# Side-chain substitutions in a minibinder against a Sel1 repeat protein

The target is a Sel1 repeat family protein from a Gammaproteobacteria bacterium: MKRSTFAASMLLATCLYMAAPFTQADFDAGLKAYNELYAYQRAYREFQIEGAQGHREAQFYLGEICEGGVGRPIDYHEAFGWYQDSARQGYGPAQQRLARLYRNGRGVEKNLQMAFAWQKKAARQGQVVAQYRLGHYYSQGIGTRKEPVLAYTWWTIAASRGDPDAMSELEKLSKTLSRHNIGKAMVLVRQWEESFYKNPDLMK

The starting design is a 72-residue minibinder: MLDKRKISELDPSDPEEAKIIAAKLRFAHAYYFIQLVKAGGNPYNPEDKRGLDELERQKDRQADLVDKYADQ

Predicted complex (target, then binder):
Amino acid sequence: MKRSTFAASMLLATCLYMAAPFTQADFDAGLKAYNELYAYQRAYREFQIEGAQGHREAQFYLGEICEGGVGRPIDYHEAFGWYQDSARQGYGPAQQRLARLYRNGRGVEKNLQMAFAWQKKAARQGQVVAQYRLGHYYSQGIGTRKEPVLAYTWWTIAASRGDPDAMSELEKLSKTLSRHNIGKAMVLVRQWEESFYKNPDLMK
Amino acid sequence: MLDKRKISELDPSDPEEAKIIAAKLRFAHAYYFIQLVKAGGNPYNPEDKRGLDELERQKDRQADLVDKYADQ
Repeated sequence: MKRSTFAASMLLATCLYMAAPFTQADFDAGLKAYNELYAYQRAYREFQIEGAQGHREAQFYLGEICEGGVGRPIDYHEAFGWYQDSARQGYGPAQQRLARLYRNGRGVEKNLQMAFAWQKKAARQGQVVAQYRLGHYYSQGIGTRKEPVLAYTWWTIAASRGDPDAMSELEKLSKTLSRHNIGKAMVLVRQWEESFYKNPDLMK
Repeated sequence: MLDKRKISELDPSDPEEAKIIAAKLRFAHAYYFIQLVKAGGNPYNPEDKRGLDELERQKDRQADLVDKYADQ
């Protein structure tokens, strides 16, 4: 691995894979490496280089550094710019972040319609957080009409992917949603799953 | 300069420690992405990216908390 490990590894990640499950040891190792001072500064510099070249994953992580203020002040305006560049390239995690910035008016004027639009794009790409949030948007009518059937639909999808908050919302909604409407939602869940898992382009 | 405590040692009800937790989660996500790829995993495959999905969930909830404190 070259000196620019984070940037080089991110470029290689778009081209190469094999299965490896997430483990607690991997999570703990990531947190331990975070505490290495020079690794943070080096990663930021390399992300700036790769992000300027248009690499959407580097742009996403630059946005996260700006939003989180790690080793620097929080800068929501700069974070918005990096997330927007990444999201426009179809990077689902950035689309989910962009939706949240629009919802809260951070780094950009608050705009619930834009928040809904970006959240929907991220959810359709299989971003579990975005699927949970899209259910919330439909449940509360945020940037859209209230649609309890669609809220149930997307929370079911997110819960099937392991989101415990989606599962909690389903328990509450199932007490007030008719069996007929639950049935409608389950048809929609099945339709989405058939489309999503048979279309490899949506996996990117 | 950087806080060396584990996330489990930080108090999410303290506004400054909530920001530290948020920052640690963001960096952990980047590190896990790279380690997943180095191990031959596919960060876009739904099964392989379960850990990334969980980190995104934690990051999202923590960002809400940080935003809540900033609005106070």

The site is largely helical. The binder's first helix lies against target residues that include Tyr34, Tyr61, Glu64 and Glu67. Its second helix faces the target's Arg100, Arg106, Arg133 and Arg161, along with the acidic Asp163 and Asp165.

All structures here are modelled, and every effect on binding comes from a computed interface score rather than an experiment. Each variant is made from the best design so far, called the reference, and compared with it. Substitutions are always in the binder.

1. Ala30Met lengthens a small side chain in the first helix that rests against target Tyr61. The result is a predicted gain, and this variant becomes the reference. The binder shifts, with methionine keeping the Tyr61 contact and also reaching the target's Tyr40, Ala43 and Phe47. A long, flexible, nonpolar side chain probably fills space among these aromatic rings that alanine leaves empty.

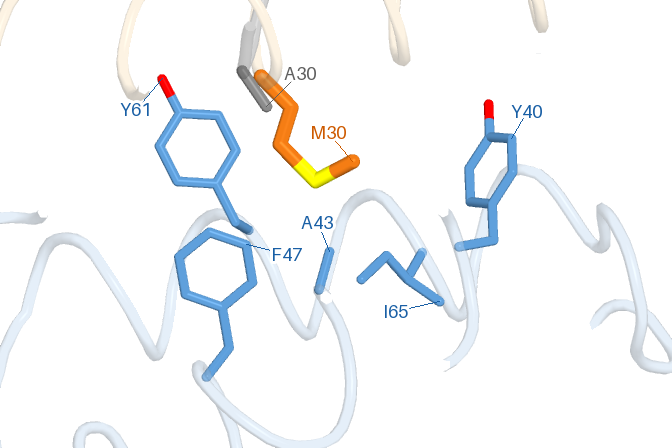
Ala30Met, with the old side chain in gray, the new one in orange, and target Tyr40, Ala43, Phe47, Tyr61 and Ile65 in blue. Each close-up shows one of several predicted models, with close polar atoms joined by dashes; the text counts only contacts that most of the models share.

2. Asn42Leu alters the loop between the binder's helices, where the asparagine has no lasting contact with the target. The variant ranks far lower and is set aside. It cannot be placed reliably on the target, so contacts offer no explanation. Asparagine often supports turns through backbone shapes and hydrogen bonds that leucine cannot match, and it may do so here.

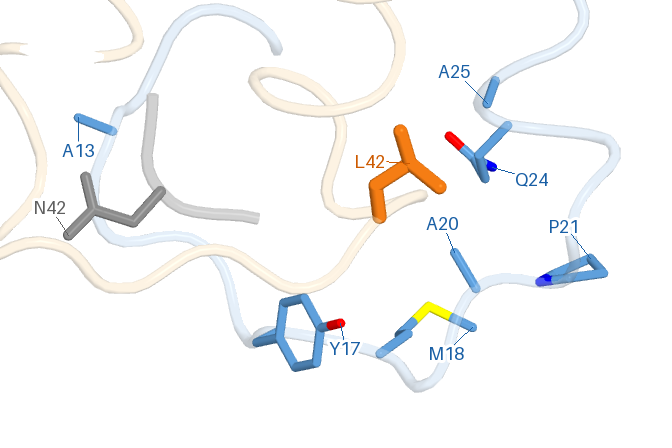
Asn42Leu, overlaid on the reference pose, with target Tyr17, Met18, Ala20 and Pro21.

3. Glu56Asp shortens an acidic side chain in the second helix that forms a salt bridge with target Arg97. Predicted binding is essentially unchanged, and the reference keeps glutamate. In a shifted pose, aspartate lacks that bridge and only grazes the target's Gln127 and Val129. The bridge may contribute little, or the repositioning may compensate for its loss.

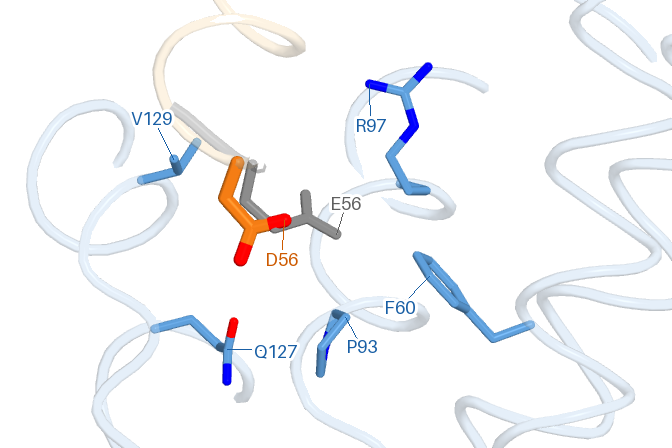
Glu56Asp with target Arg97, Gln127 and Val129.

4. Arg57Ala trims a second-helix residue that lies against target Pro164 and pairs with target Asp165. This brings a large predicted loss, so arginine stays. Alanine makes only glancing contact with target Val129. As the binder moves, its Arg61 stops packing against the target's Tyr132 and Asp165, although its Asp60 gains a salt bridge to target Arg97. Arg57 seems to supply both the reach and the charge that hold this part of the helix in place.

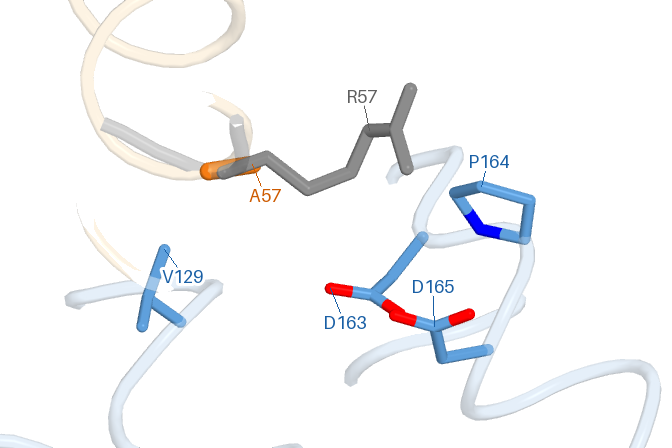
Arg57Ala with target Val129, Asp163, Pro164 and Asp165.

5. Gly41Leu adds a side chain in the connecting loop, at a position that makes no consistent target contact. It is predicted to impair binding severely and is dropped. No dependable model of the complex emerges. Glycine allows backbone angles that are costly for other residues, so leucine may distort the turn that positions the helices.

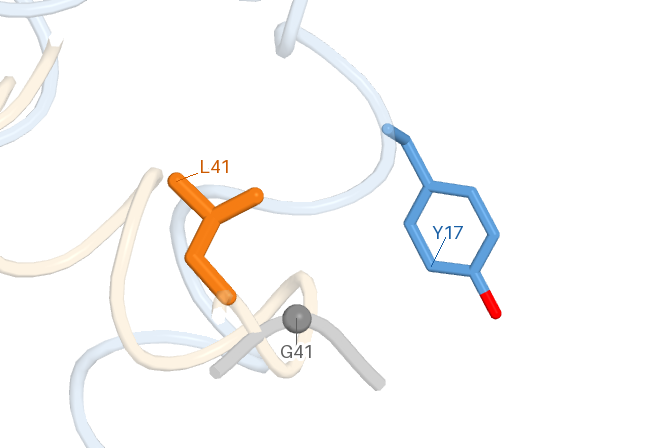
Gly41Leu with target Tyr17.

6. Met30Phe puts a ring where methionine touches the target's Tyr40, Ala43, Phe47 and Tyr61. The two designs rank about level, and methionine is retained. The pose adjusts, leaving phenylalanine against Phe47 and Tyr61. Taken with the alanine comparison, this suggests that hydrophobic bulk against those rings matters more than its exact shape.

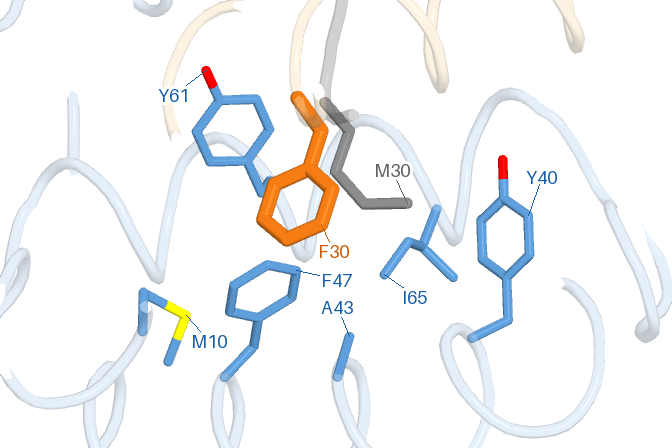
Met30Phe with target Tyr40, Ala43, Phe47 and Tyr61.

7. Lys19Gln/Ala23Thr/Glu56Asp changes both helices. In the first, Lys19 has no regular partner and Ala23 just brushes target Tyr40 and Val70; in the second, Glu56 pairs with target Arg97. The variant is superior by the score, and all three substitutions enter the reference. Thr23 hydrogen-bonds to the backbone of target Gly68 and sits against Val70. Gln19 lightly touches target Gly68 and Ile74, as Asp56 does target Gln127 and Val129. The binder also shifts, bringing its Ile7 and Leu25 onto target Phe27 and its Lys24 onto target Leu31. Threonine, offering both a hydroxyl and a methyl group, is a plausible contributor. However, only Glu56Asp has been tested alone, with little effect, so no single substitution can take the credit.

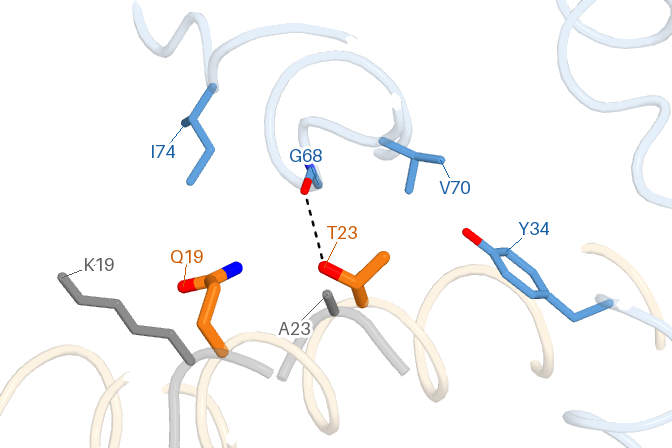
Ala23Thr and Lys19Gln with target Tyr34, Gly68, Val70 and Ile74.

8. Lys24Leu replaces the first-helix lysine that now leans on target Leu31. A predicted loss follows, and lysine is kept. Leucine settles against target Tyr34 instead, in an altered pose. A new hydrophobic contact need not be a better one, and this one may draw the binder away from a more favorable fit.

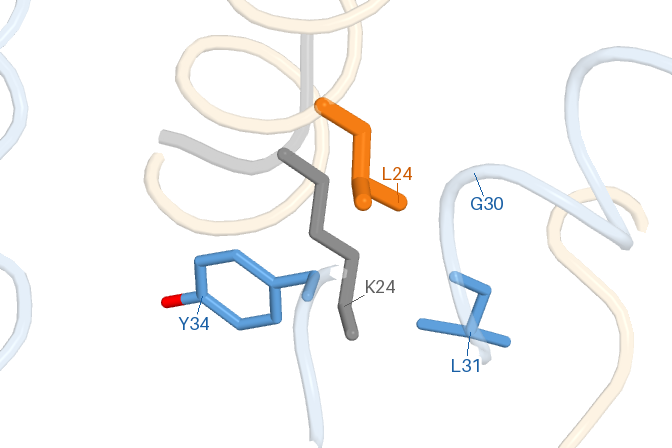
Lys24Leu with target Gly30, Leu31 and Tyr34.

9. Ala39Gln/Glu54Leu/Leu55Val involves a first-helix alanine that skims target Met18 and two second-helix residues: Glu54, with no persistent contact, and Leu55, which nestles against target Phe22 and Phe27. The combination ranks far lower and is discarded. Gln39 scarcely reaches target Ala20 and Pro21, and neither Leu54 nor Val55 engages the target, though binder Ile34 gains packing with target Met10 and Thr14. Valine may be too short to reach the phenylalanines, but the other substitutions could share the blame.

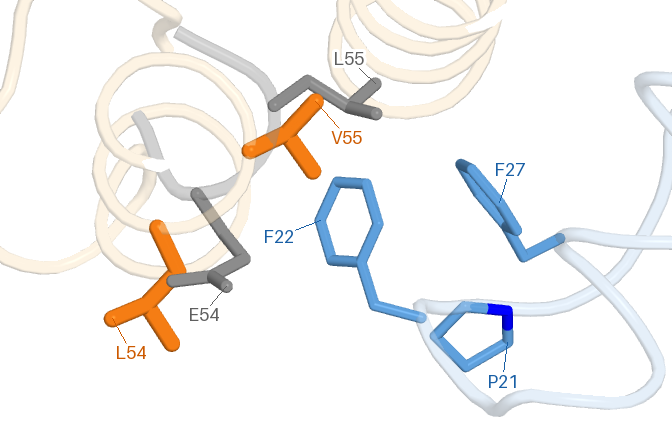
Leu55Val and Glu54Leu with target Pro21, Phe22 and Phe27.

10. Asp67Leu exchanges an acid late in the second helix for a nonpolar residue of similar shape. The aspartate forms salt bridges with target Arg100 and Arg106 and a hydrogen bond with target Asn104. By the score the variant is greatly inferior, so Asp67 remains. Leucine merely rests against Arg106. Binder Asp64 also loses its bridge to target Arg100, and binder Lys24 and Leu55 lose packing. This basic patch appears to need a carboxylate, for which bulk is a poor replacement.

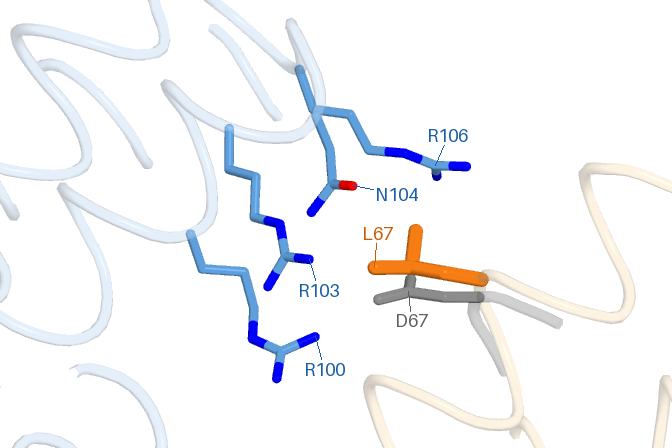
Asp67Leu with target Arg100, Arg103, Asn104 and Arg106.

11. Gln19Val/Asp60Gly/Asp67Trp changes the same aspartate, along with Gln19, at the fringe of target Gly68 and Ile74, and Asp60 in the second helix. Asp60 bridges to the target's Arg100 and Arg133, hydrogen-bonds to its Gln96 and touches its Val129. The predicted loss is large, and none of the substitutions is kept. The binder's placement is too uncertain to assign new contacts. Removing two acids from an arginine-rich interface is a likely cause, and glycine may also loosen the helix, but these effects cannot be separated.

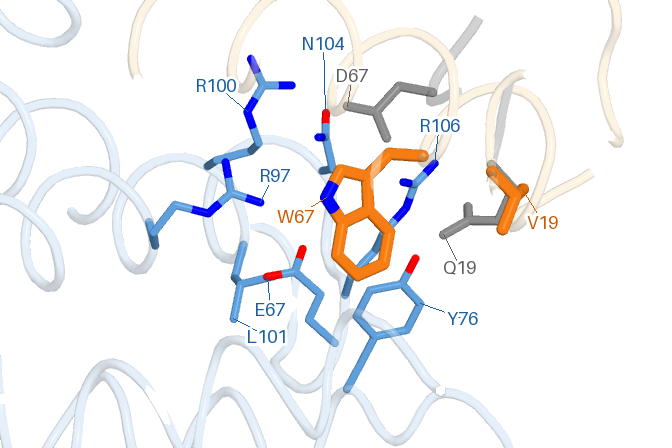
Asp67Trp and Gln19Val, overlaid on the reference pose, with target Glu67, Tyr76, Arg100, Asn104 and Arg106.

12. Asp60Leu changes only the aspartate that sits among the target's Gln96, Arg100, Val129 and Arg133. It is predicted to impair binding greatly, and the reference stands. Again there is no trustworthy pose. Because leucine is comfortable in helices, the likelier problem is the loss of charge pairing and hydrogen bonding in these polar surroundings.

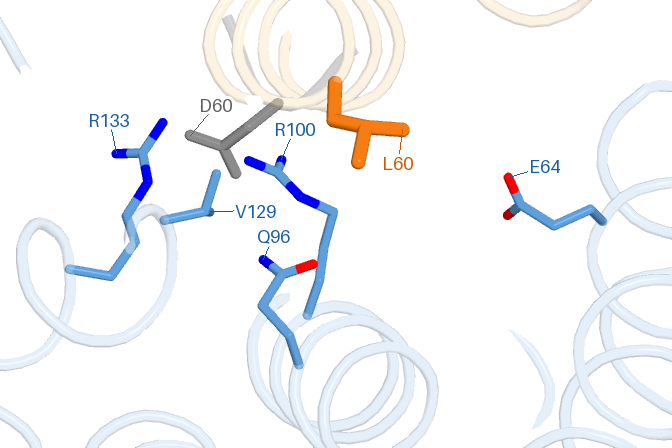
Asp60Leu, overlaid on the reference pose, with target Gln96, Arg100, Val129 and Arg133.

13. Lys6Pro/Gly51Ile/Arg61Asp spans the opening loop and the second helix. Lys6 lies against target Asp28, and Gly51 faintly contacts target Phe22. Arg61 packs against target Tyr132 and pairs with target Asp163 and Asp165, but is also near the like-charged target Arg133. The variant ranks lower and is not adopted. Pro6 and Ile51 have no stable contacts, while Asp61 forms a salt bridge with Arg133 and the pose shifts, exchanging contacts elsewhere. Turning that repulsion into attraction may not repay the loss of the acidic partners, although the charge reversal is not tested alone.

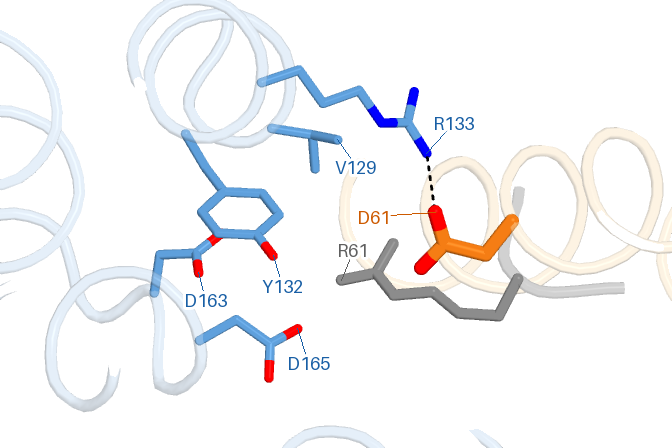
Arg61Asp with target Tyr132, Arg133, Asp163 and Asp165.

14. Tyr31Arg/Tyr32Phe/Asp64Asn alters two first-helix tyrosines and a second-helix acid. Tyr31 touches target Ala33, Tyr32 contacts target Phe22 and hydrogen-bonds to the backbone of target Ala20, and Asp64 bridges to target Arg100 and Arg133. A large predicted loss leaves the reference as it is. In the shifted complex, Arg31 and Phe32 have no sustained target contact, and Asn64 touches Arg133 without a salt bridge. Lost aromatic packing, the missing hydroxyl and the neutralized charge could each contribute.

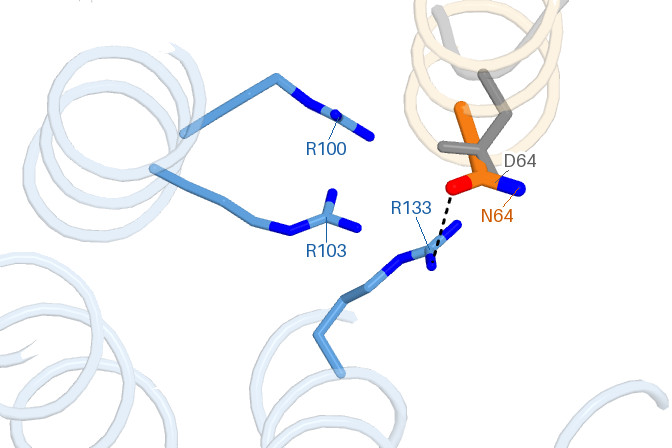
Asp64Asn with target Arg100, Arg103 and Arg133.

15. Gln58Met changes a second-helix residue that has no steady partner on the target. The score is little affected, and glutamine stays. Methionine finds no partner either, and binder Leu55 loses its contact with target Phe22. Position 58 appears to contribute little with either side chain.

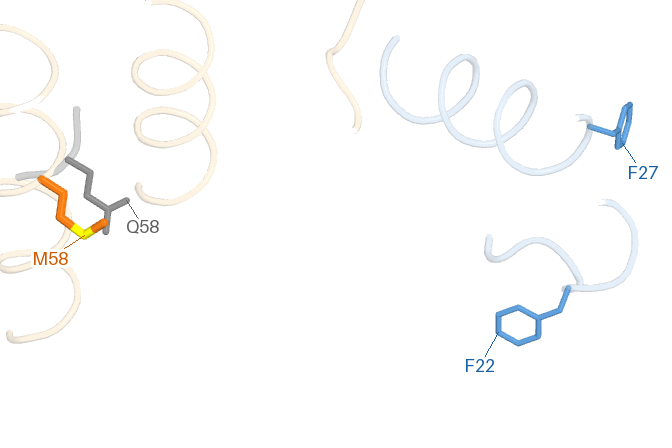
Gln58Met with target Phe22 and Phe27.

16. Phe33Tyr adds a hydroxyl to a first-helix ring that lies against target Glu57 and Tyr61. There is no clear predicted gain or loss, so phenylalanine is retained. Tyrosine keeps the same partners, while binder Arg26 loses its packing with target Gly68. The ring common to both residues probably does the work.

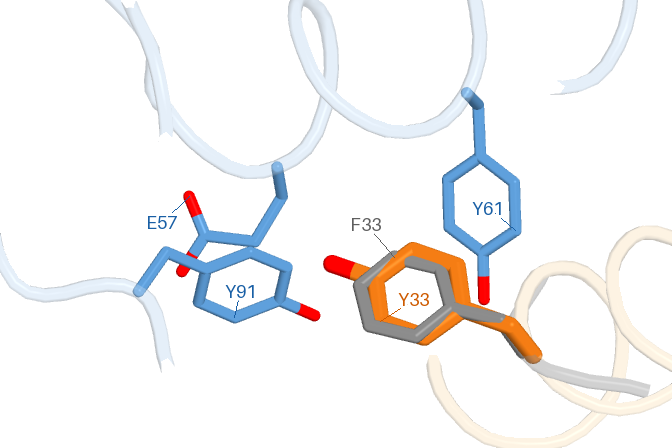
Phe33Tyr with target Glu57, Tyr61 and Tyr91.

17. Lys59Ile puts a branched, nonpolar residue in place of a second-helix lysine that forms a salt bridge with target Glu64. It is predicted to improve binding and joins the reference. Isoleucine itself only grazes target Glu64 and Arg97, but the binder repositions. Its Arg26 gains a hydrogen bond to target Tyr83 while nearing the like-charged Arg100, its Ile34 meets target Met10, and its Asp60 gives up its bonds to target Arg100. The local contacts do not explain the gain well. It may come from the new pose, or from removing a positive charge near target Arg97.

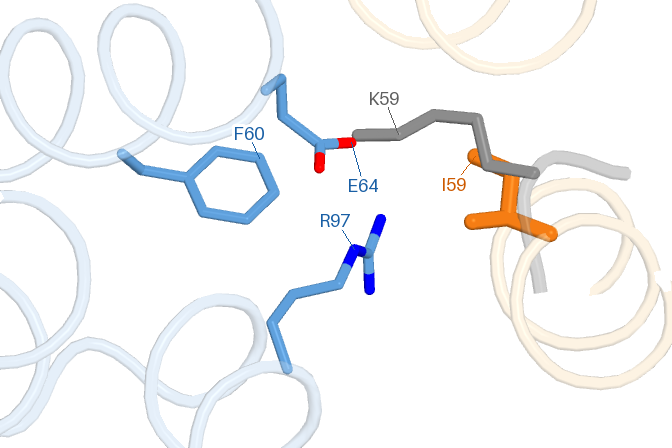
Lys59Ile with target Phe60, Glu64 and Arg97.

The best design overall is variant 17, which carries Lys19Gln/Ala23Thr/Ala30Met/Glu56Asp/Lys59Ile. It ranks far higher than the start, and its interface is predicted with confidence.

Its sequence is: MLDKRKISELDPSDPEEAQIIATKLRFAHMYYFIQLVKAGGNPYNPEDKRGLDELDRQIDRQADLVDKYADQ

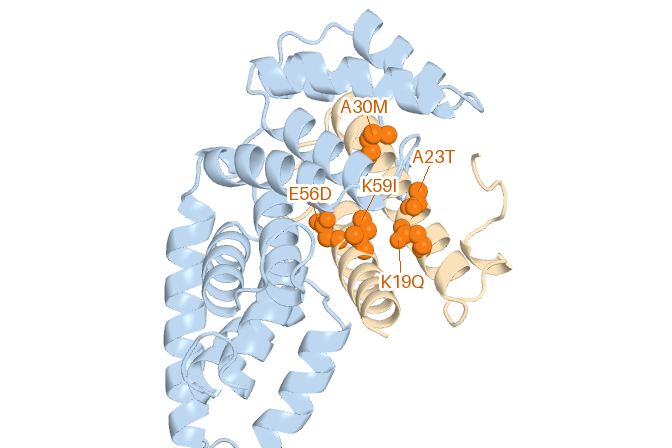
The whole final complex, with the target in pale blue, the binder in pale orange and the side chains that differ from the start as orange spheres.

Against this target, the predictions favor a second helix that presents acids to the arginine-rich surface. In the final model, binder Asp60 and Asp64 pair with target Arg103 and Arg133, and binder Asp67 with target Arg100 and Arg106. The binder's Asp53, Asp56 and Asp71 extend this acidic stripe. Single substitutions give the strongest support to Asp60 and Asp67, and to a long, positive side chain at binder position 57, opposite target Asp165. At position 59, isoleucine is preferred to lysine despite the lost salt bridge.

On the first helix, the predictions favor a large hydrophobic residue at position 30, methionine or phenylalanine, against target Phe47 and Tyr61. Position 33 accepts either phenylalanine or tyrosine. Threonine at 23 suits the backbone of target Gly68, though its support comes from a combined variant.

The predictions argue against making binder Asp60 or Asp67 nonpolar, truncating Arg57, or exchanging Lys24 for leucine. They also disfavor leucine in place of the binder's Gly41 or Asn42, loop residues that seem to matter even without a lasting contact with the target.